Side-chain choices in a minibinder against RsmD

The starting design is a 67-residue minibinder that lays four strands across helices and a strand of its target, the 16S rRNA (guanine(966)-N(2))-methyltransferase RsmD from Eubacteriales. All structures and binding outcomes here are computed predictions, not measurements.

Target sequence: MPRIISGKAKGVKLVMPAGLTCRPTPGRTKEALFSILGSRVEGARVLDIFAGSGQIALEALSRGASRAVMIENNRKALAAIYENIRRTKLGEGAVVLPGDYRSRLERLVRQKNLFDLIYLDPPWPQAADLLRLRAEKLAALLEEDGILIVETDGEELAANLFSPPLAWLRSCQYGRGVLSFYQFQSQ

Starting design: DDDEWVDAERDGREYDILRMYDEEGDGYYYVVVYEDDDGIVHNHLFYEPRREDDAEINVDRVLRRVQ

This is the structural model for those sequences.
Amino acid sequence: MPRIISGKAKGVKLVMPAGLTCRPTPGRTKEALFSILGSRVEGARVLDIFAGSGQIALEALSRGASRAVMIENNRKALAAIYENIRRTKLGEGAVVLPGDYRSRLERLVRQKNLFDLIYLDPPWPQAADLLRLRAEKLAALLEEDGILIVETDGEELAANLFSPPLAWLRSCQYGRGVLSFYQFQSQ
Amino acid sequence: DDDEWVDAERDGREYDILRMYDEEGDGYYYVVVYEDDDGIVHNHLFYEPRREDDAEINVDRVLRRVQ
């Protein structure tokens, strides 16, 4: 059972979506993610696309993120998100956008939202195609110094997945999970 | 206890309603979700003790809490 690892809600047990086959991000992968992000989390505005149980967004809020926006369309996952917000008591900074991620991203762009951290755990195995189709929207939502993080199940994303100005920084494997990091690069 | 979702429409506005059973308190958490005319998504969370007539979600009662 996943738990909040650090911060205001450290140790709080999180529920998983009932009846779904999606797996929670392993504790080792989540710890590695937040170790890499370090001080970038404090005060950050976070976007969690395909939020699942909300565990990444809620971990960020627990560690001092100022806001975490969660997009999720699956009703069992949404129920888990709301229960986990209740359990962690992190509701002040939590924003849930139920519905289709394409529509929600478009509206966030039109409303001129910017995020310091954008996290995606897209449906496997079509992650690369999905990301290429949405690259412009994702770039429009990312702060100049922001980081885009993609989690995949064993699949490394190509270094040239996004065209400039987004550039690949690194990928890290932790068990079966792979985390890939992208940032704007003017040069 | 199972989570329950109901779609509803009142006065031209669509609502999603989630009901989650709270076994410890013997009641329900309700979440009402809608998008206003400006495109802003609202999430209203509230709690009510279980009632004898709660076999199904009472949409009109629930929506009165957000009006």

On the binder's first two strands, W5 lies against target R75 and L78, D7 and D16 form salt bridges with that arginine, and D3 and L18 touch target A79. Binder M20, V31 and N43 gather around target Y82, and binder Y29 meets target R86. Binder V33 and V41 rest on target P98 and L97 respectively, while binder E35 pairs with target R104 and R107. Every substitution is made in the binder, and this design is the first to serve as the current lead.

Trial 1. What does L18F do to affinity for the target?

Result: It reduces predicted affinity. Leucine rests on target A79, whereas the phenylalanine variant cannot be placed reliably. The ring may fit poorly against this part of the helix.

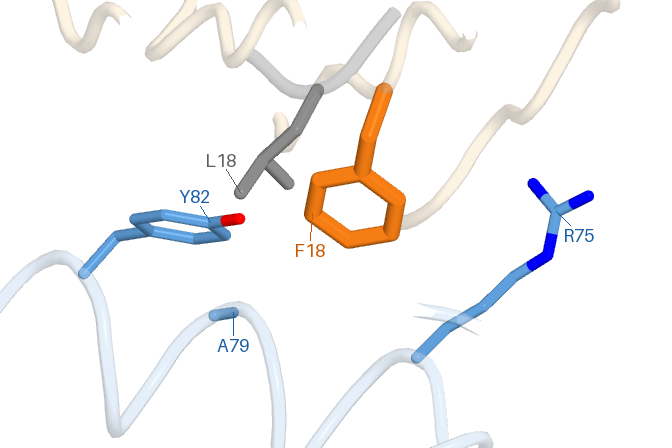
L18F beside target R75, A79 and Y82, with the old side chain gray, the new one orange and target residues blue. The close-ups each come from a single predicted structure, whose polar contacts are dashed; the text counts only contacts that most of the models share.

Trial 2. Imagine a binder that differs from the current lead only by D3F. How would its affinity compare?

Result: Predicted affinity is far higher, and D3F is carried forward. Aspartate touches only target A79, while phenylalanine also reaches target K76. The ring probably covers the alanine's methyl group and the lysine's hydrocarbon stem better than a short, charged side chain can.

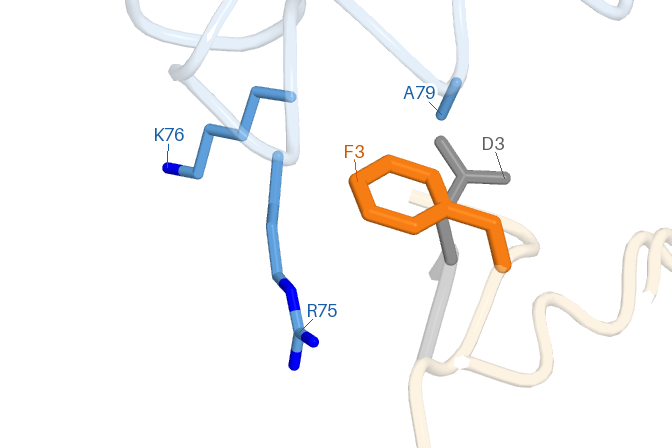
D3F with target R75, K76 and A79.

Trial 3. Does D1P+F3V do anything to binding?

Result: Yes, it greatly weakens predicted binding. Valine keeps target A79 but loses K76, and binder residue 1 trades a glancing touch on target A18 for contact with V15. Binder W5 and D16 lose their polar bonds to target R75, and binder L18 leaves target A79, although binder N43 gains target V96. Losing the ring is a plausible cause, but neither substitution is tested alone.

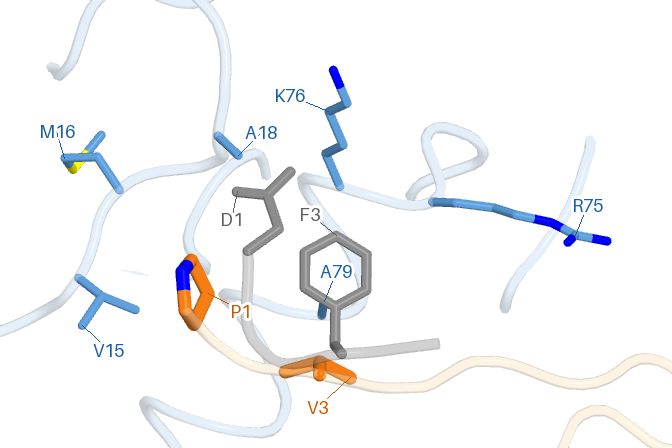
D1P+F3V with target V15, A18, K76 and A79.

Trial 4. Does F3L loosen the binder's hold on the target?

Result: Yes, the modelled hold is much weaker. Phenylalanine spans target K76 and A79, but with leucine no dependable binding arrangement emerges. Hydrophobicity alone seems insufficient here, suggesting that the broad, flat ring matters.

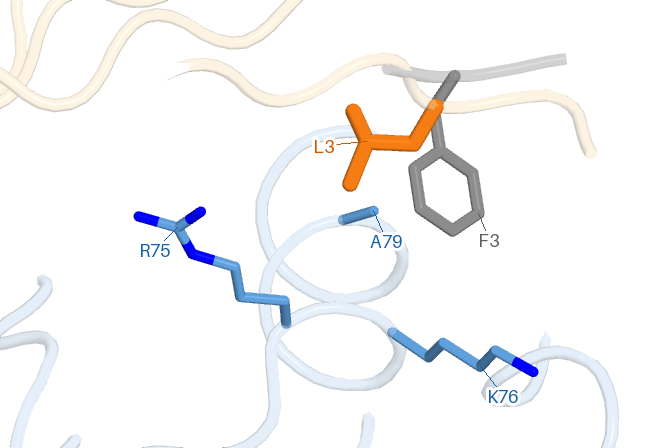
F3L laid onto the earlier design's pose, beside target R75, K76 and A79.

Trial 5. What happens to affinity with V33N?

Result: Predicted affinity falls sharply. Valine sits on target P98, while the variant's placement is uncertain. A proline ring offers an amide no hydrogen-bonding partner, so asparagine would probably shed water for little return.

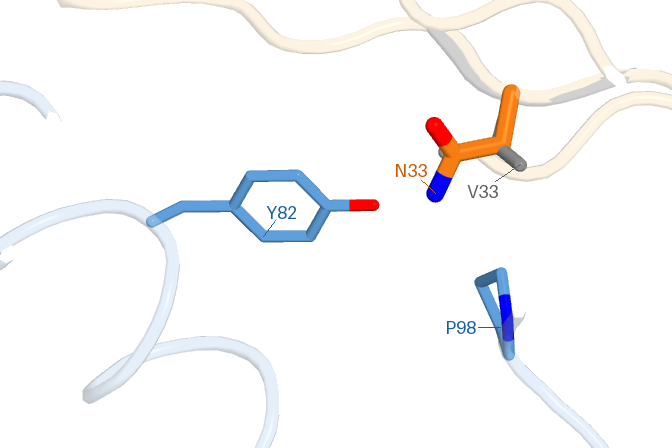
V33N overlaid on the earlier design's pose, with target Y82 and P98.

Trial 6. Suppose the current lead acquires V33I+Y47E. How would the two compare?

Result: The variant has higher predicted affinity and becomes the current lead. Isoleucine retains target P98 and adds Y82, while binder position 47 makes no lasting contact as either residue. The extra carbon plausibly fills space between the two target rings, though the gain belongs to the pair of substitutions.

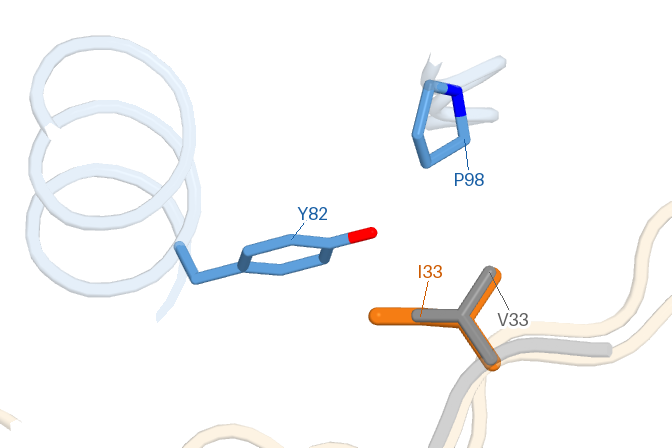
V33I with target Y82 and P98.

Trial 7. Does G25N+Y29V+L45M affect binding at all?

Result: Yes, it strengthens predicted binding, and all three substitutions are kept. Leucine only grazes target Y82 and I85, whereas methionine settles against that tyrosine. Binder position 29 still meets target R86, and binder loop position 25 has no stable contact before or after. Flexible, sulfur-bearing methionine often suits aromatic neighbours, but its share of the gain is not isolated.

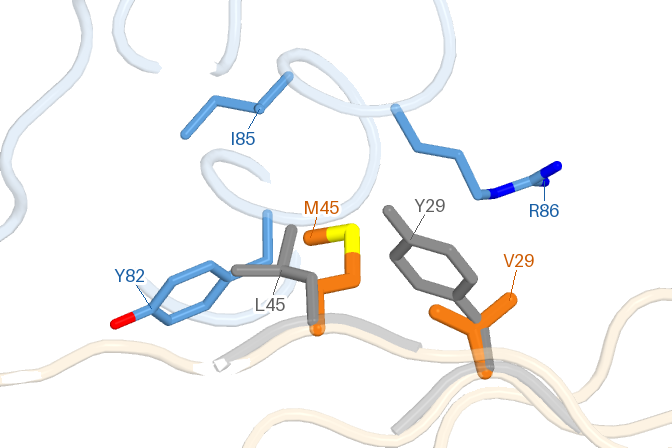
Y29V+L45M with target Y82, I85 and R86.

Trial 8. Does M45V reduce how well the binder holds on?

Result: Yes, the predicted hold is greatly reduced. The contact with target Y82 disappears, as does a hydrogen bond from the backbone of binder G39 to target Q111. Valine appears too short to reach the ring.

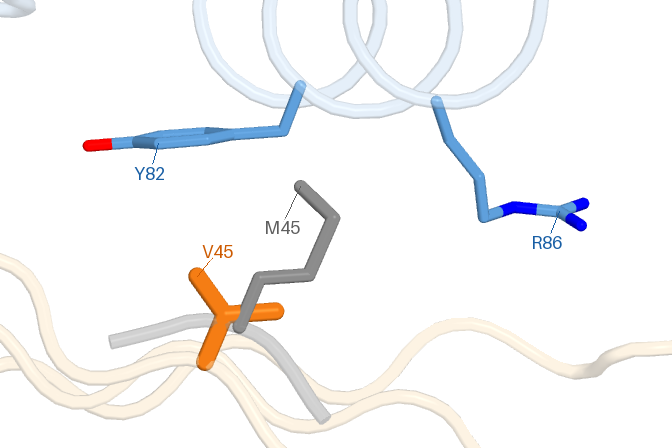
M45V with target Y82 and R86.

Trial 9. What does I33E+E47G do to affinity?

Result: It lowers computed affinity steeply. In the current lead, I33 touches target Y82 and P98, and binder E47 just brushes target R86; the variant has no trustworthy placement. A charge between the rings is probably costly, and glycine may also loosen its strand, but these effects cannot be separated.

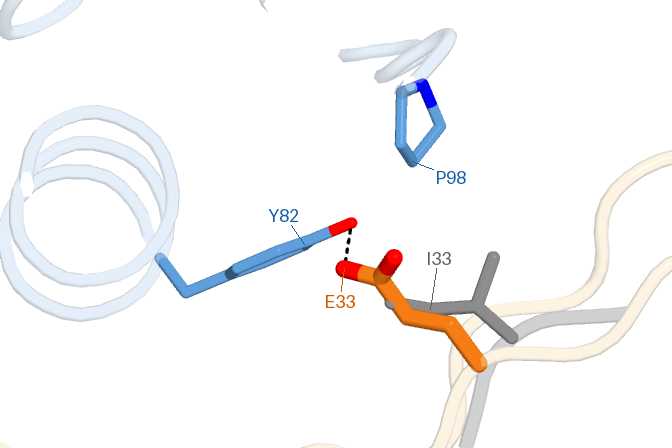
I33E with target Y82 and P98.

Trial 10. Picture the current lead with only V41L changed. Where would its affinity stand?

Result: Its predicted affinity is lower. Leucine keeps target L97 and adds P98, while the backbone hydrogen bond of binder G39 switches from target Q111 to R107. The extra bulk may nudge this edge of the binder into a less favorable position.

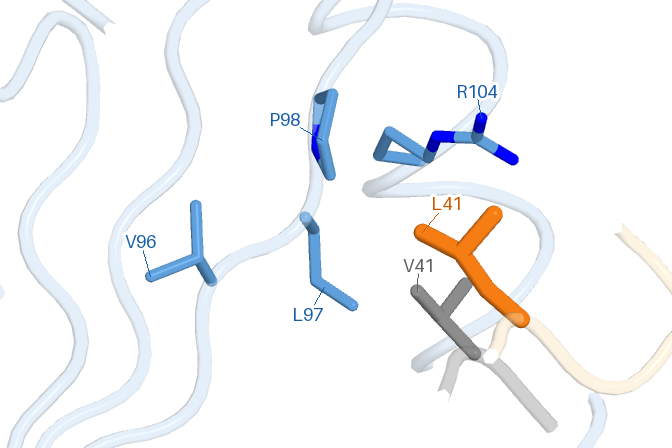
V41L with target V96, L97, P98 and R104.

Trial 11. Does V41Y+N43Y make any difference to binding?

Result: Yes, it weakens predicted binding. Binder Y41 keeps target L97, adds P98 and R104, and hydrogen-bonds to that arginine. Binder Y43 touches target Y82 but lacks the asparagine's hydrogen bond. Elsewhere, binder I33 loses target P98, binder E35 loses its salt bridge to target R104, and binder G39 again switches from target Q111 to R107. Binder E47 gains a salt bridge to target R86. The new contacts apparently fail to repay those displaced, though neither tyrosine can be blamed alone.

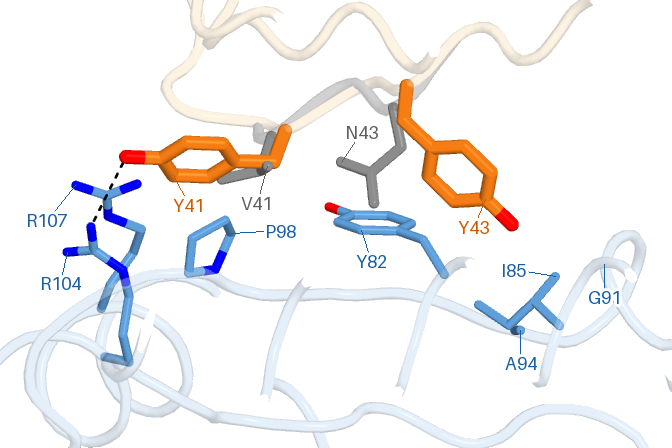
V41Y+N43Y with target Y82, P98, R104 and R107.

Trial 12. Does W5D weaken the binder's grip?

Result: Yes, the expected grip is far weaker. Tryptophan lies against target R75 and L78 and hydrogen-bonds to the arginine's backbone; with aspartate, no convincing complex emerges. Even near a positive charge, a small acid seems unable to replace the large ring and its hydrogen-bond donor.

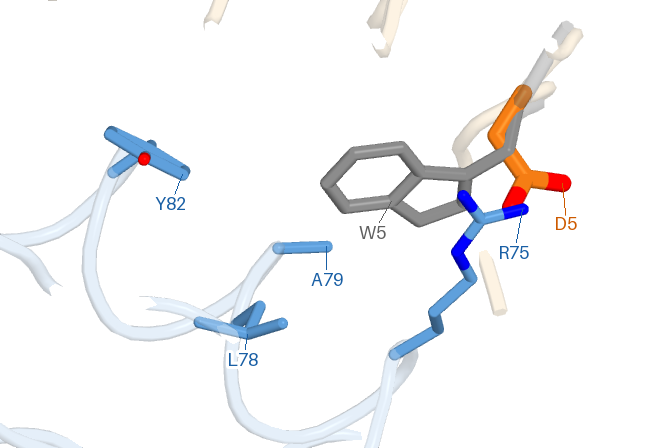
W5D placed on the earlier design's pose, with target R75, L78, A79 and Y82.

Trial 13. How does L18G+E47Q affect affinity?

Result: Predicted affinity drops a long way. In the current lead, L18 contacts both target A79 and Y82, while binder E47 only skims target R86. The variant's contacts are uncertain. Glycine probably leaves a gap and a floppier strand, although the glutamine could contribute too.

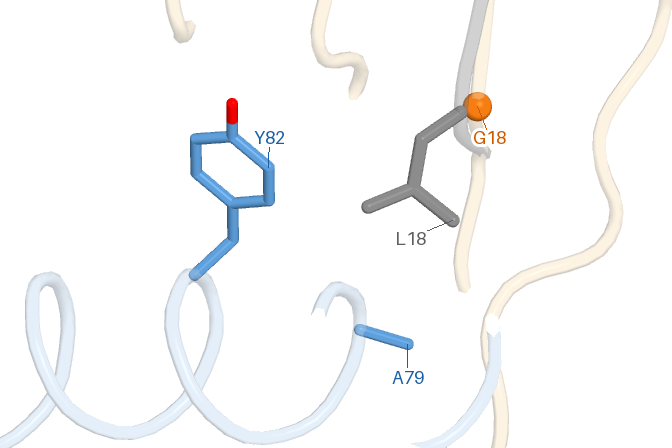
L18G laid onto the earlier design's pose, with target A79 and Y82.

Trial 14. Consider a version differing only by L18H. How would its affinity compare with the current lead's?

Result: It is predicted to be far lower. Leucine's contacts with target A79 and Y82 give way to an unresolved binding arrangement. Histidine is more polar and differently shaped, and the results at this position together suggest a need for a medium-sized aliphatic side chain.

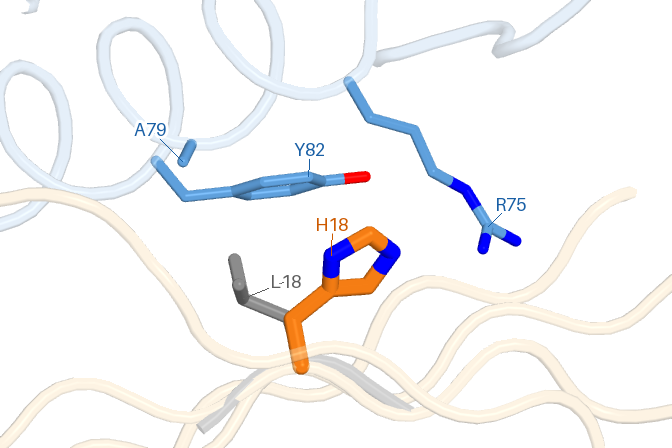
L18H overlaid on the earlier design's pose, with target R75, A79 and Y82.

Trial 15. Does I33M change binding at all?

Result: Yes, modelled binding is much weaker. Methionine keeps target Y82 but loses P98, while binder M20 gains target A79. Valine and isoleucine both touch the proline, so a nonpolar side chain branched near the backbone may fit this spot best.

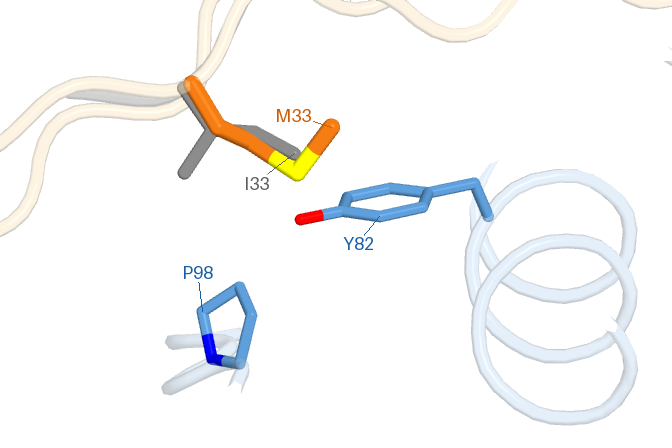
I33M with target Y82 and P98.

The best design overall comes from trial 7 and carries D3F+G25N+Y29V+V33I+L45M+Y47E. It is predicted to bind far better than the start, and its interface is modelled with confidence.

Final design: DDFEWVDAERDGREYDILRMYDEENDGYVYVVIYEDDDGIVHNHMFEEPRREDDAEINVDRVLRRVQ

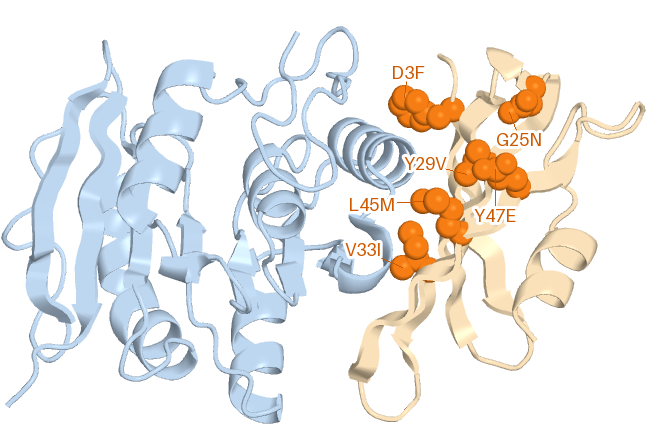
The whole final complex, with the target pale blue, the binder pale orange and side chains that differ from the start as orange spheres.

The predictions favor a binder that covers the target helix from R75 to R86 with well-fitted, largely nonpolar side chains. On the binder, that means aromatic F3 and W5, aliphatic L18, branched I33 spanning target Y82 and P98, and a methionine at position 45 long enough to reach that tyrosine. Binder M20, V31 and the hydrogen-bonding N43 complete its surroundings, and compact V41 suits target L97. The favored design also pairs acids with arginines, although no trial substitutes them: binder D7 and D16 with target R75, binder D22 with target R86, and binder E35 with target R104 and R107.

The predictions disfavor giving up the rings at binder positions 3 and 5, placing a ring or probably glycine at 18, using polar or unbranched residues at 33, shortening 45, and adding bulk at 41, even when that bulk brings extra contacts.